Side-chain replacements in a nanobody against a PqqD family protein

The target was a PqqD family protein from Bacteroidota, possibly a single domain of it: MRILQNCKLRDIAGEKMLIVKSNGKLDFTKVVLMNSSAQLLYNELKDKSFTSADAAALLVNSYGIDAADAVRDSSNWLESMTKAGLITE

The starting nanobody, numbered sequentially like the target, was: EVQLVESGGGVVQPGGSLRLSCVASRITVSSNYMAWYRQTPGNQRDWLATILSDGSTLYADSVKGRFTVSRDNAKNTVYLQMNSLRPEDTALYYCRDLTDEYWGQGTLVTVSS

Structure prediction before any mutation:
């Protein structure tokens, strides 16, 4: 899968979020909230083809967390990105 | 009522191979994140391998290159192929559904001369 970059990362009042572009314009009704882990995943993966295992591995390697937690957290983030229309195969 | 039933454990010599099976009911293994763990007496369960719903796989460093996780969706079964077995691989092996947080009952693997 790949991340579609029809979006812009913004810092609004101390909160990081991806805002989806529709017809070249930011659509503030379509946002993905971006905590530290999500920012890591986005920055590491936005320029490559990757698998669900690659995303989980990034969390394990970066934070030393349990594999079950890494799978859960990365899968939740990928679901949010997919619902926002930011994931392609 | 989810059930995960492990089988294929036994006694094997060092350098040998075993294939463990985990048959699932009331879940679909192809839609879930499925994992293998092992436990030695007095220790926590150690994660070994995961197969994710997209078919991608993740391994602990201690087993990478020796163990392979796979699945057969038609049989609703997850496998662990264990090659080049060592005495330190002696443990109770568990199948786990990470998506719904269920554990199997375990199957014993003994690697001994």
């Amino acid at each position: 899968m790949r991340i579609l970059q029809n979006c812009k990362l913004r810092d609004i009042a101390g909160e990081k979020m991806l805002i989806v572009k529709s017809n070249g314009k930011l659509d503030f009704t379509k946002v993905v909230l971006m905590n530290s882990s999500a920012q890591l995943l986005y920055n590491e993966l936005k320029d490559k083809s990757f698998t669900s295992a690659d995303a989980a591995a990034l969390l394990v390697n970066s934070y030393g967390i349990d594999a079950a937690d890494a799978v859960r957290d990365s899968s939740n983030w990928l679901e949010s990105m997919t619902k926002a229309g930011l994931i392609t195969e | 009522e989810v059930q995960l039933v492990e089988s294929g454990g036994g006694v094997v010599q060092p350098g040998g191979s075993l294939r463990l099976s985990c048959v699932a009911s009331r879940i679909t293994v192809s839609s879930n994140y499925m994992a293998w763990y092992r436990q030695t007496p007095g220790n926590q369960r150690d994660w070994l391998a995961t197969i994710l719903s997209d078919g991608s796989t993740l391994y602990a460093d201690s087993v990478k290159g020796r163990f392979t996780v796979s699945r057969d969706n038609a049989k609703n079964t997850v496998y662990l192929q264990m090659n080049s077995l060592r005495p330190e691989d002696t443990a109770l092996y568990y199948c786990r559904d990470l998506t719904d947080e269920y554990w199997g009952q375990g199957t014993l693997v003994t690697v001994s001369s």

All structures and binding effects here were computed rather than measured, and may be mistaken.

The first step paired D54R with S56E in the nanobody's CDR2, and the variant lost on predicted affinity against the starting design, the incumbent. D54 had hydrogen-bonded to target S52, including its backbone, while S56 had rested against target T51 and A53 and bonded to the A53 backbone. The variant could not be placed reliably, perhaps because longer side chains could not keep these close bonds.

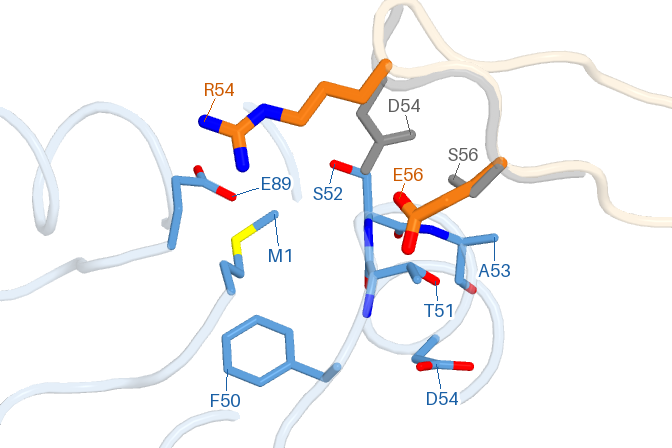
D54R and S56E overlaid on the earlier pose near target T51, S52 and A53, with old side chains gray, new ones orange and target residues blue. The close-ups each come from a single predicted structure, whose polar contacts are dashed; only those that persist from model to model count as bonds in the text.

Next came D54S with T57D, which the model said weakened the interface. Serine removed the carboxylate facing target S52, and aspartate added a charge where T57 had only grazed target A53. No dependable binding pose emerged, and either replacement could have been responsible.

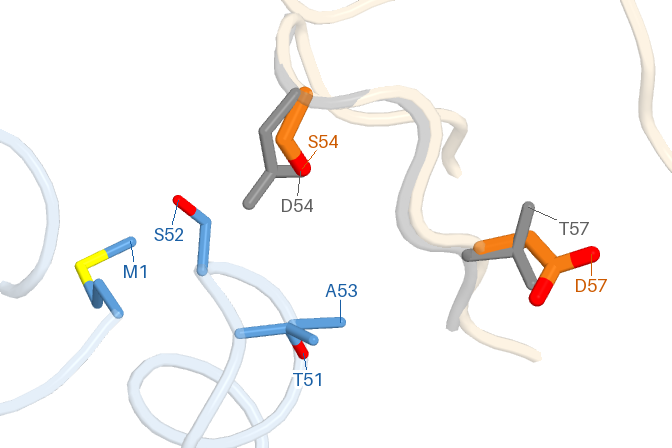
D54S and T57D overlaid on the earlier pose near target S52 and A53.

Upon Y33R in CDR1, the complex was predicted to form less readily. The tyrosine had lain against target V71 and hydrogen-bonded to target S75. Arginine left the pose uncertain, plausibly because a flexible, charged chain made a poor substitute for a ring beside valine.

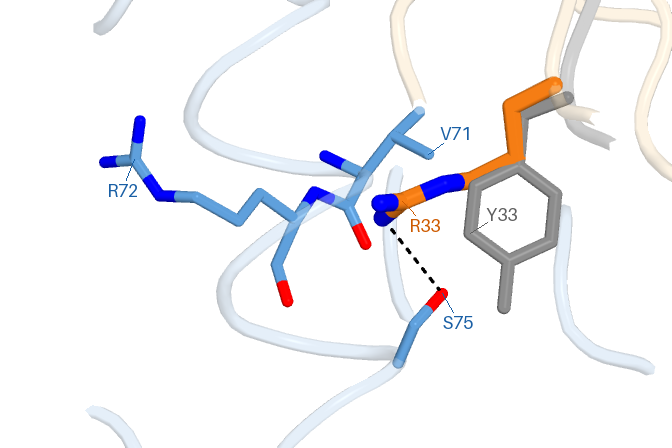
Y33R with target V71, R72 and S75.

Relative to the incumbent, T57I in CDR2 made the predicted interaction stronger. Isoleucine brushed target A53 as lightly as threonine had, and the nanobody's R96 now approached the like-charged target R72, so the contacts did not explain the gain. T57I was carried forward.

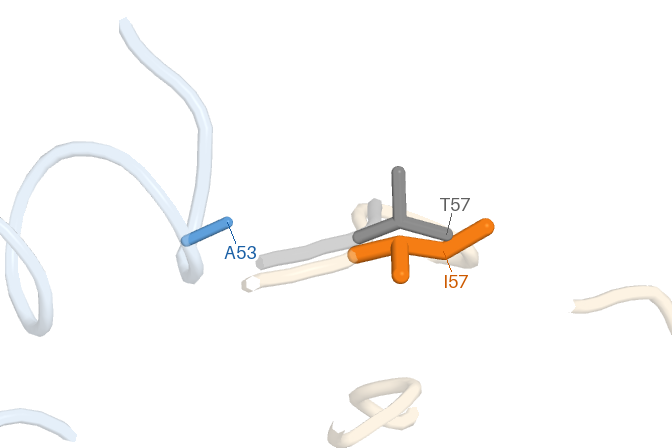
T57I beside target A53.

For D54E, the prediction was much weaker binding. The aspartate had nestled against target S52 and hydrogen-bonded to it, whereas glutamate gave no trustworthy pose. The charge was preserved and only a methylene added, which suggested that this site depended on exact reach.

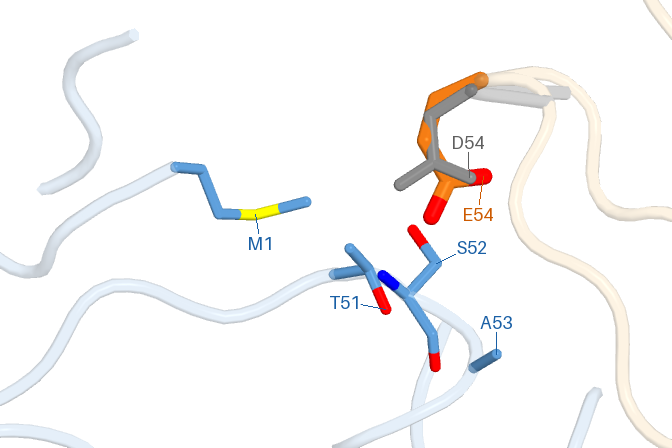
D54E overlaid on the earlier pose near target T51, S52 and A53.

Against the incumbent, the variant combining D54G with R96S in CDR3 lost heavily on predicted affinity. Serine removed a positive charge near target R72, but glycine gave up the side chain that bonded to target S52. The model found no convincing placement, so any relief from repulsion apparently fell short.

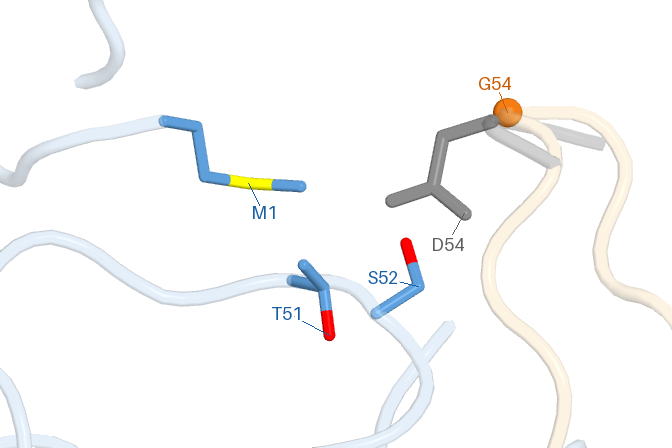
D54G overlaid on the earlier pose near target T51 and S52.

The model said S56W greatly weakened the interface. Serine had fitted against target T51 and A53 while bonding to the A53 backbone. With tryptophan the pose became unreliable, probably because so close an approach to the backbone left little room for an indole.

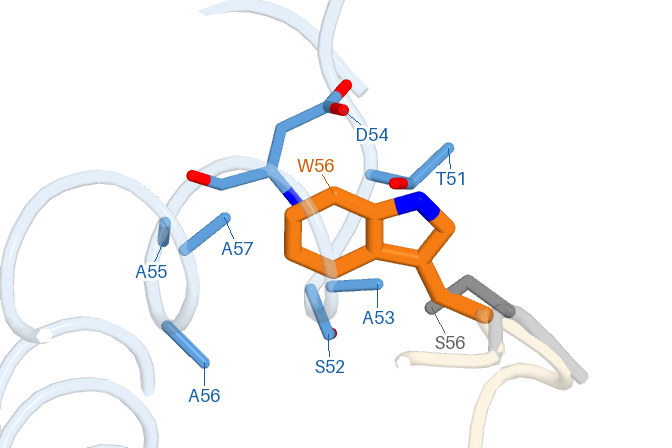
S56W overlaid on the earlier pose near target T51, S52 and A53.

Upon Y33H together with L52F in CDR2, the complex was predicted to form more readily. Histidine kept the hydrogen bond to target S75 but no longer leaned on target V71. Phenylalanine retained leucine's contacts with target S52, A53 and V71 and also reached A56, perhaps covering this helical patch of small side chains more fully.

Elsewhere, the nanobody's L98 moved from target A68 to V71, its D54 lost some packing against target S52, and its E101 lost a salt bridge to target R72. Neither replacement could be credited alone, and both entered the incumbent.

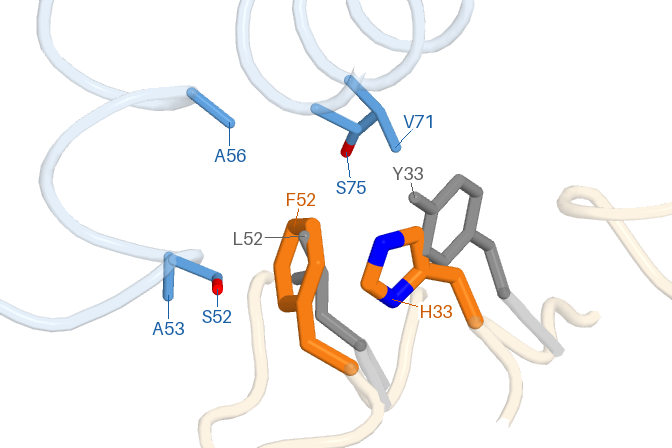
Y33H and L52F with target S52, A53, A56, V71 and S75.

F52Q with E101H in CDR3 made the predicted interaction far weaker. Glutamine still touched target A53 and V71, and both it and the nanobody's S56 gained hydrogen bonds to target S52, but the contact with target A56 vanished. Position 101 had no lasting contact before or after, so the likelier cause was that polar bonds could not replace the ring's nonpolar surface.

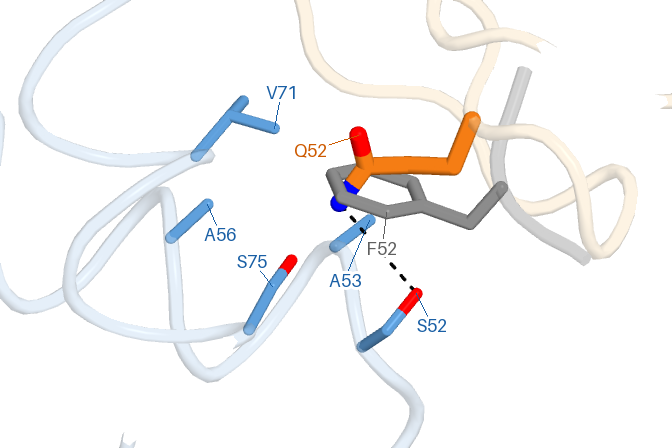
F52Q with target S52, A53, A56 and V71.

For L58P in CDR2, binding was predicted to be much weaker. Leucine had covered target A57, and proline yielded no reliable pose. Proline has less reach and restricts the backbone, either of which could have disturbed this contact.

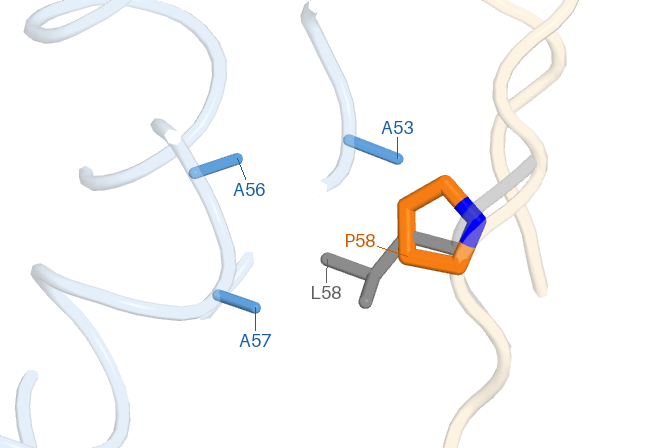
L58P overlaid on the earlier pose near target A56 and A57.

The variant with T50E and F52L, both in CDR2, lost to the incumbent by a wide margin on predicted affinity, and its placement was uncertain. T50 had only skimmed target V71, and F52 had spanned target S52, A53, A56 and V71. Leucine had been workable in earlier designs, which cast suspicion on a charge beside valine, although the two effects were not separated.

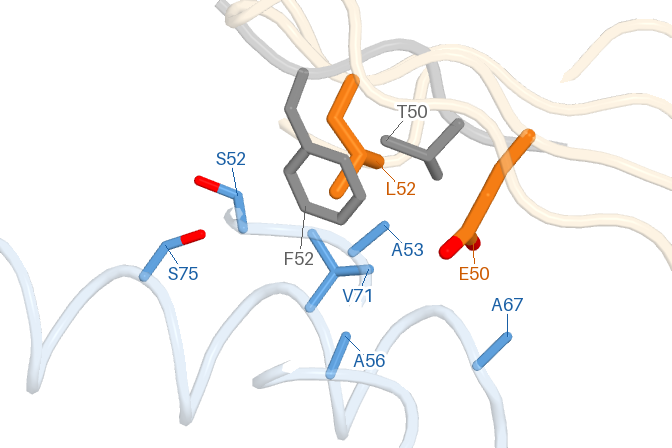
T50E and F52L with target A53, A56 and V71.

According to the model, L58K weakened the interface severely. Leucine's contact with target A57 gave way to an unresolved pose. Alanine offers nothing to balance lysine's charge, so this result, like that for proline, pointed to a need for nonpolar reach of a suitable shape.

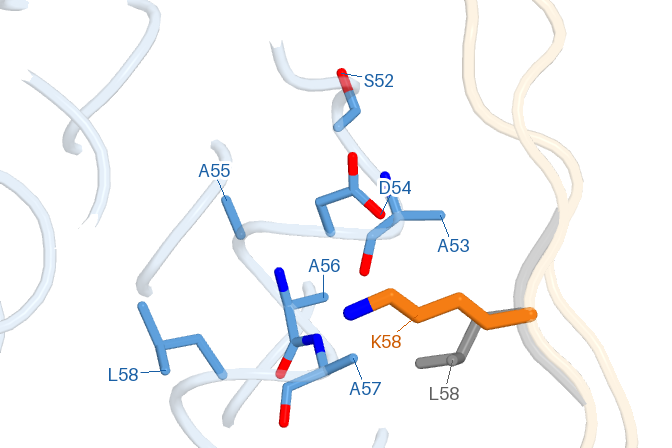
L58K overlaid on the earlier pose near target A56 and A57.

Upon L98V in CDR3, the complex was predicted to form about as readily. Leucine had rested on target V71, which the shorter valine only just reached. That packing apparently contributed little, and the incumbent kept L98.

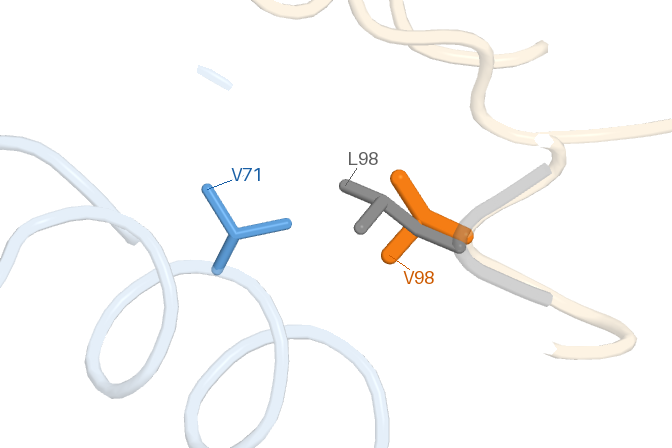
L98V beside target V71.

S56W, now tried with H33 and F52 present, made the predicted interaction far weaker. Serine's fit against target T51 and A53 and its backbone hydrogen bond again gave way to an uncertain pose. The changed neighbors had seemingly opened no extra room.

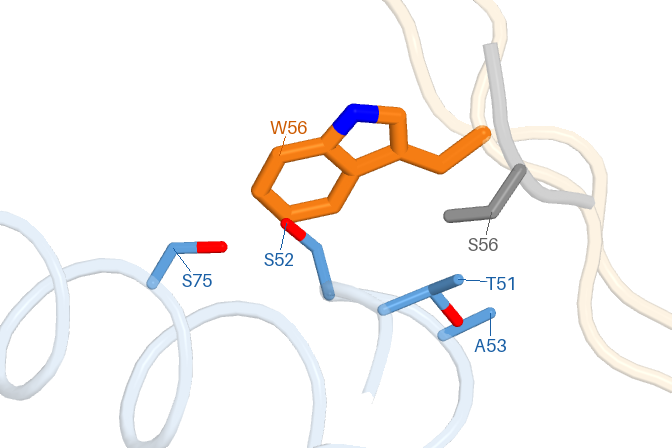
S56W with target T51, S52 and A53.

For F52T, the prediction was a large loss in binding. Threonine touched only target S52, abandoning A53, A56 and V71, while the nanobody's L98 slipped from target V71 back to A68. This lone replacement supported the inference that position 52 needed a large hydrophobic side chain.

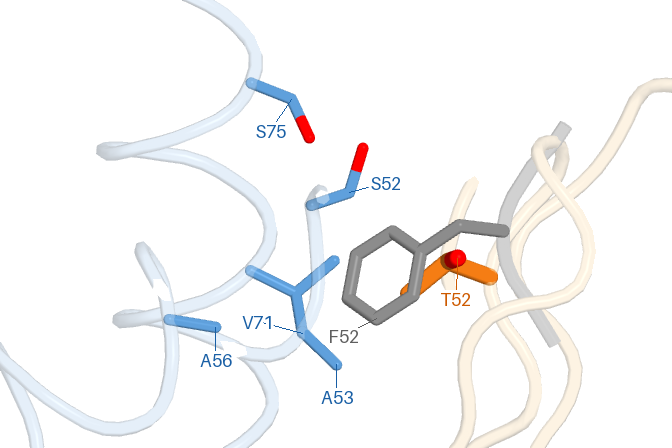
F52T with target S52, A53, A56 and V71.

Against the incumbent, the S56R variant lost heavily on predicted affinity. Arginine touched target A53 and formed a salt bridge with the target's own D54, but lacked serine's backbone bond, and the pose shifted. The nanobody's Y37 gained a hydrogen bond to target D66, and its L98 met target A68. Meanwhile, H33 lost its bond to target S75, F52 its contact with target S52, and the nanobody's D54 its bond to the S52 backbone. Accommodating a long side chain apparently cost more than the salt bridge returned.

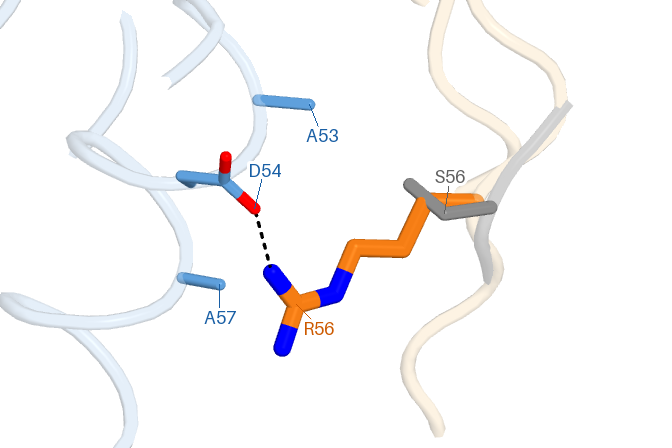
S56R near target A53, D54 and A57, with the old nanobody overlaid on the new pose.

The model said D54P with L58I sharply weakened the interface, and it settled on no clear pose. Proline removed the hydrogen-bonding side chain at target S52, while isoleucine altered the branching of the residue against target A57. The pairing left open whether isoleucine alone would have been tolerated.

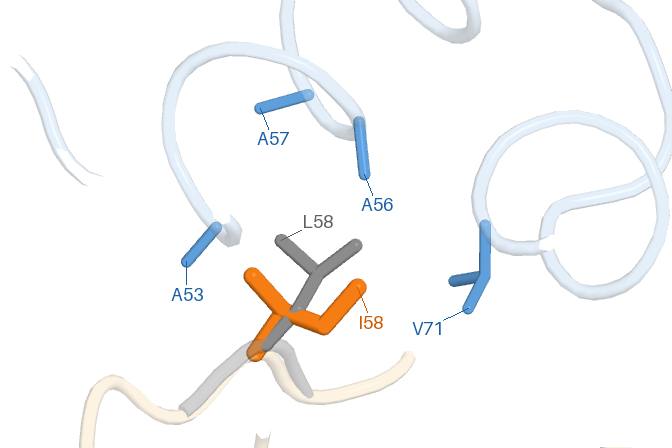
L58I overlaid on the earlier pose near target A53, A56 and A57.

Upon L98Q, the complex was predicted to form more readily. Glutamine lay against target V71 as leucine had, and the nanobody's D54 regained its packing against target S52. Since valine had also been tolerated, position 98 seemed permissive, though the contacts did not clearly show why glutamine helped. L98Q was kept.

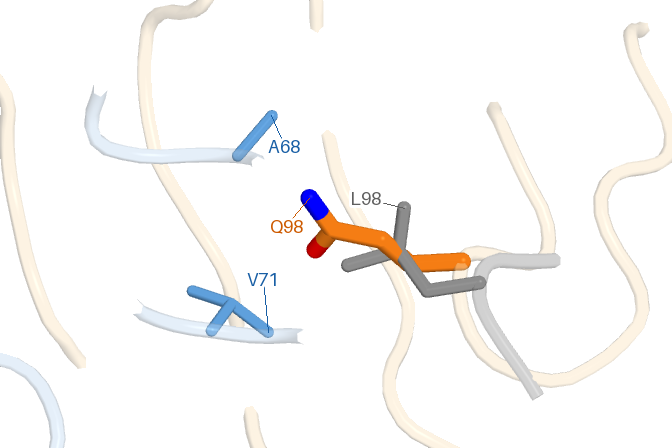
L98Q with target A68 and V71.

The best design overall carried Y33H, L52F, T57I and L98Q. It was predicted to bind far better than the starting nanobody, with moderate confidence in its modelled interface.

Its sequence was: EVQLVESGGGVVQPGGSLRLSCVASRITVSSNHMAWYRQTPGNQRDWLATIFSDGSILYADSVKGRFTVSRDNAKNTVYLQMNSLRPEDTALYYCRDQTDEYWGQGTLVTVSS

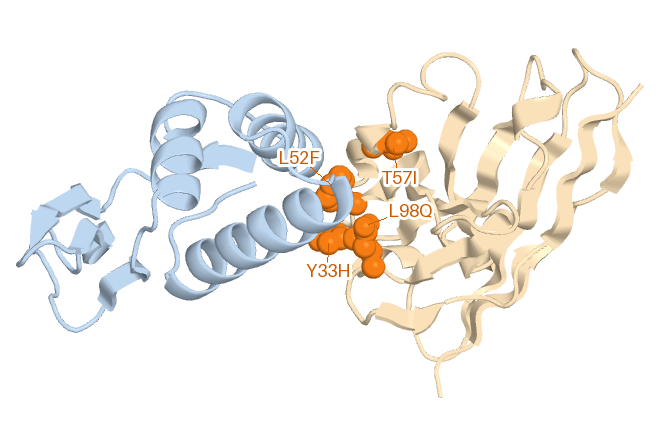
The final complex, with the target pale blue, the nanobody pale orange and side chains that differ from the start as orange spheres.

For this target, the predictions favored a close fit to a mostly helical surface of small side chains, with CDR2 carrying much of the interface. They favored a large hydrophobic residue at nanobody position 52, with phenylalanine spanning target S52, A53, A56 and V71. Beside it, short hydrogen-bonding residues suited the target's backbone: aspartate at nanobody position 54 for target S52, and serine at 56 for target A53. Leucine at 58 covered target A57, and a ring able to hydrogen-bond at 33 served target S75. Isoleucine at 57 and glutamine at 98 were preferred for less evident reasons, while framework W47 rested on target A67 and was never varied.

The predictions argued against replacing the nanobody's D54, even with glutamate, enlarging S56, putting small or polar residues at 52, introducing arginine at 33, or placing proline or lysine at 58. New hydrogen bonds and salt bridges did not pay off when they came at the expense of this close fit.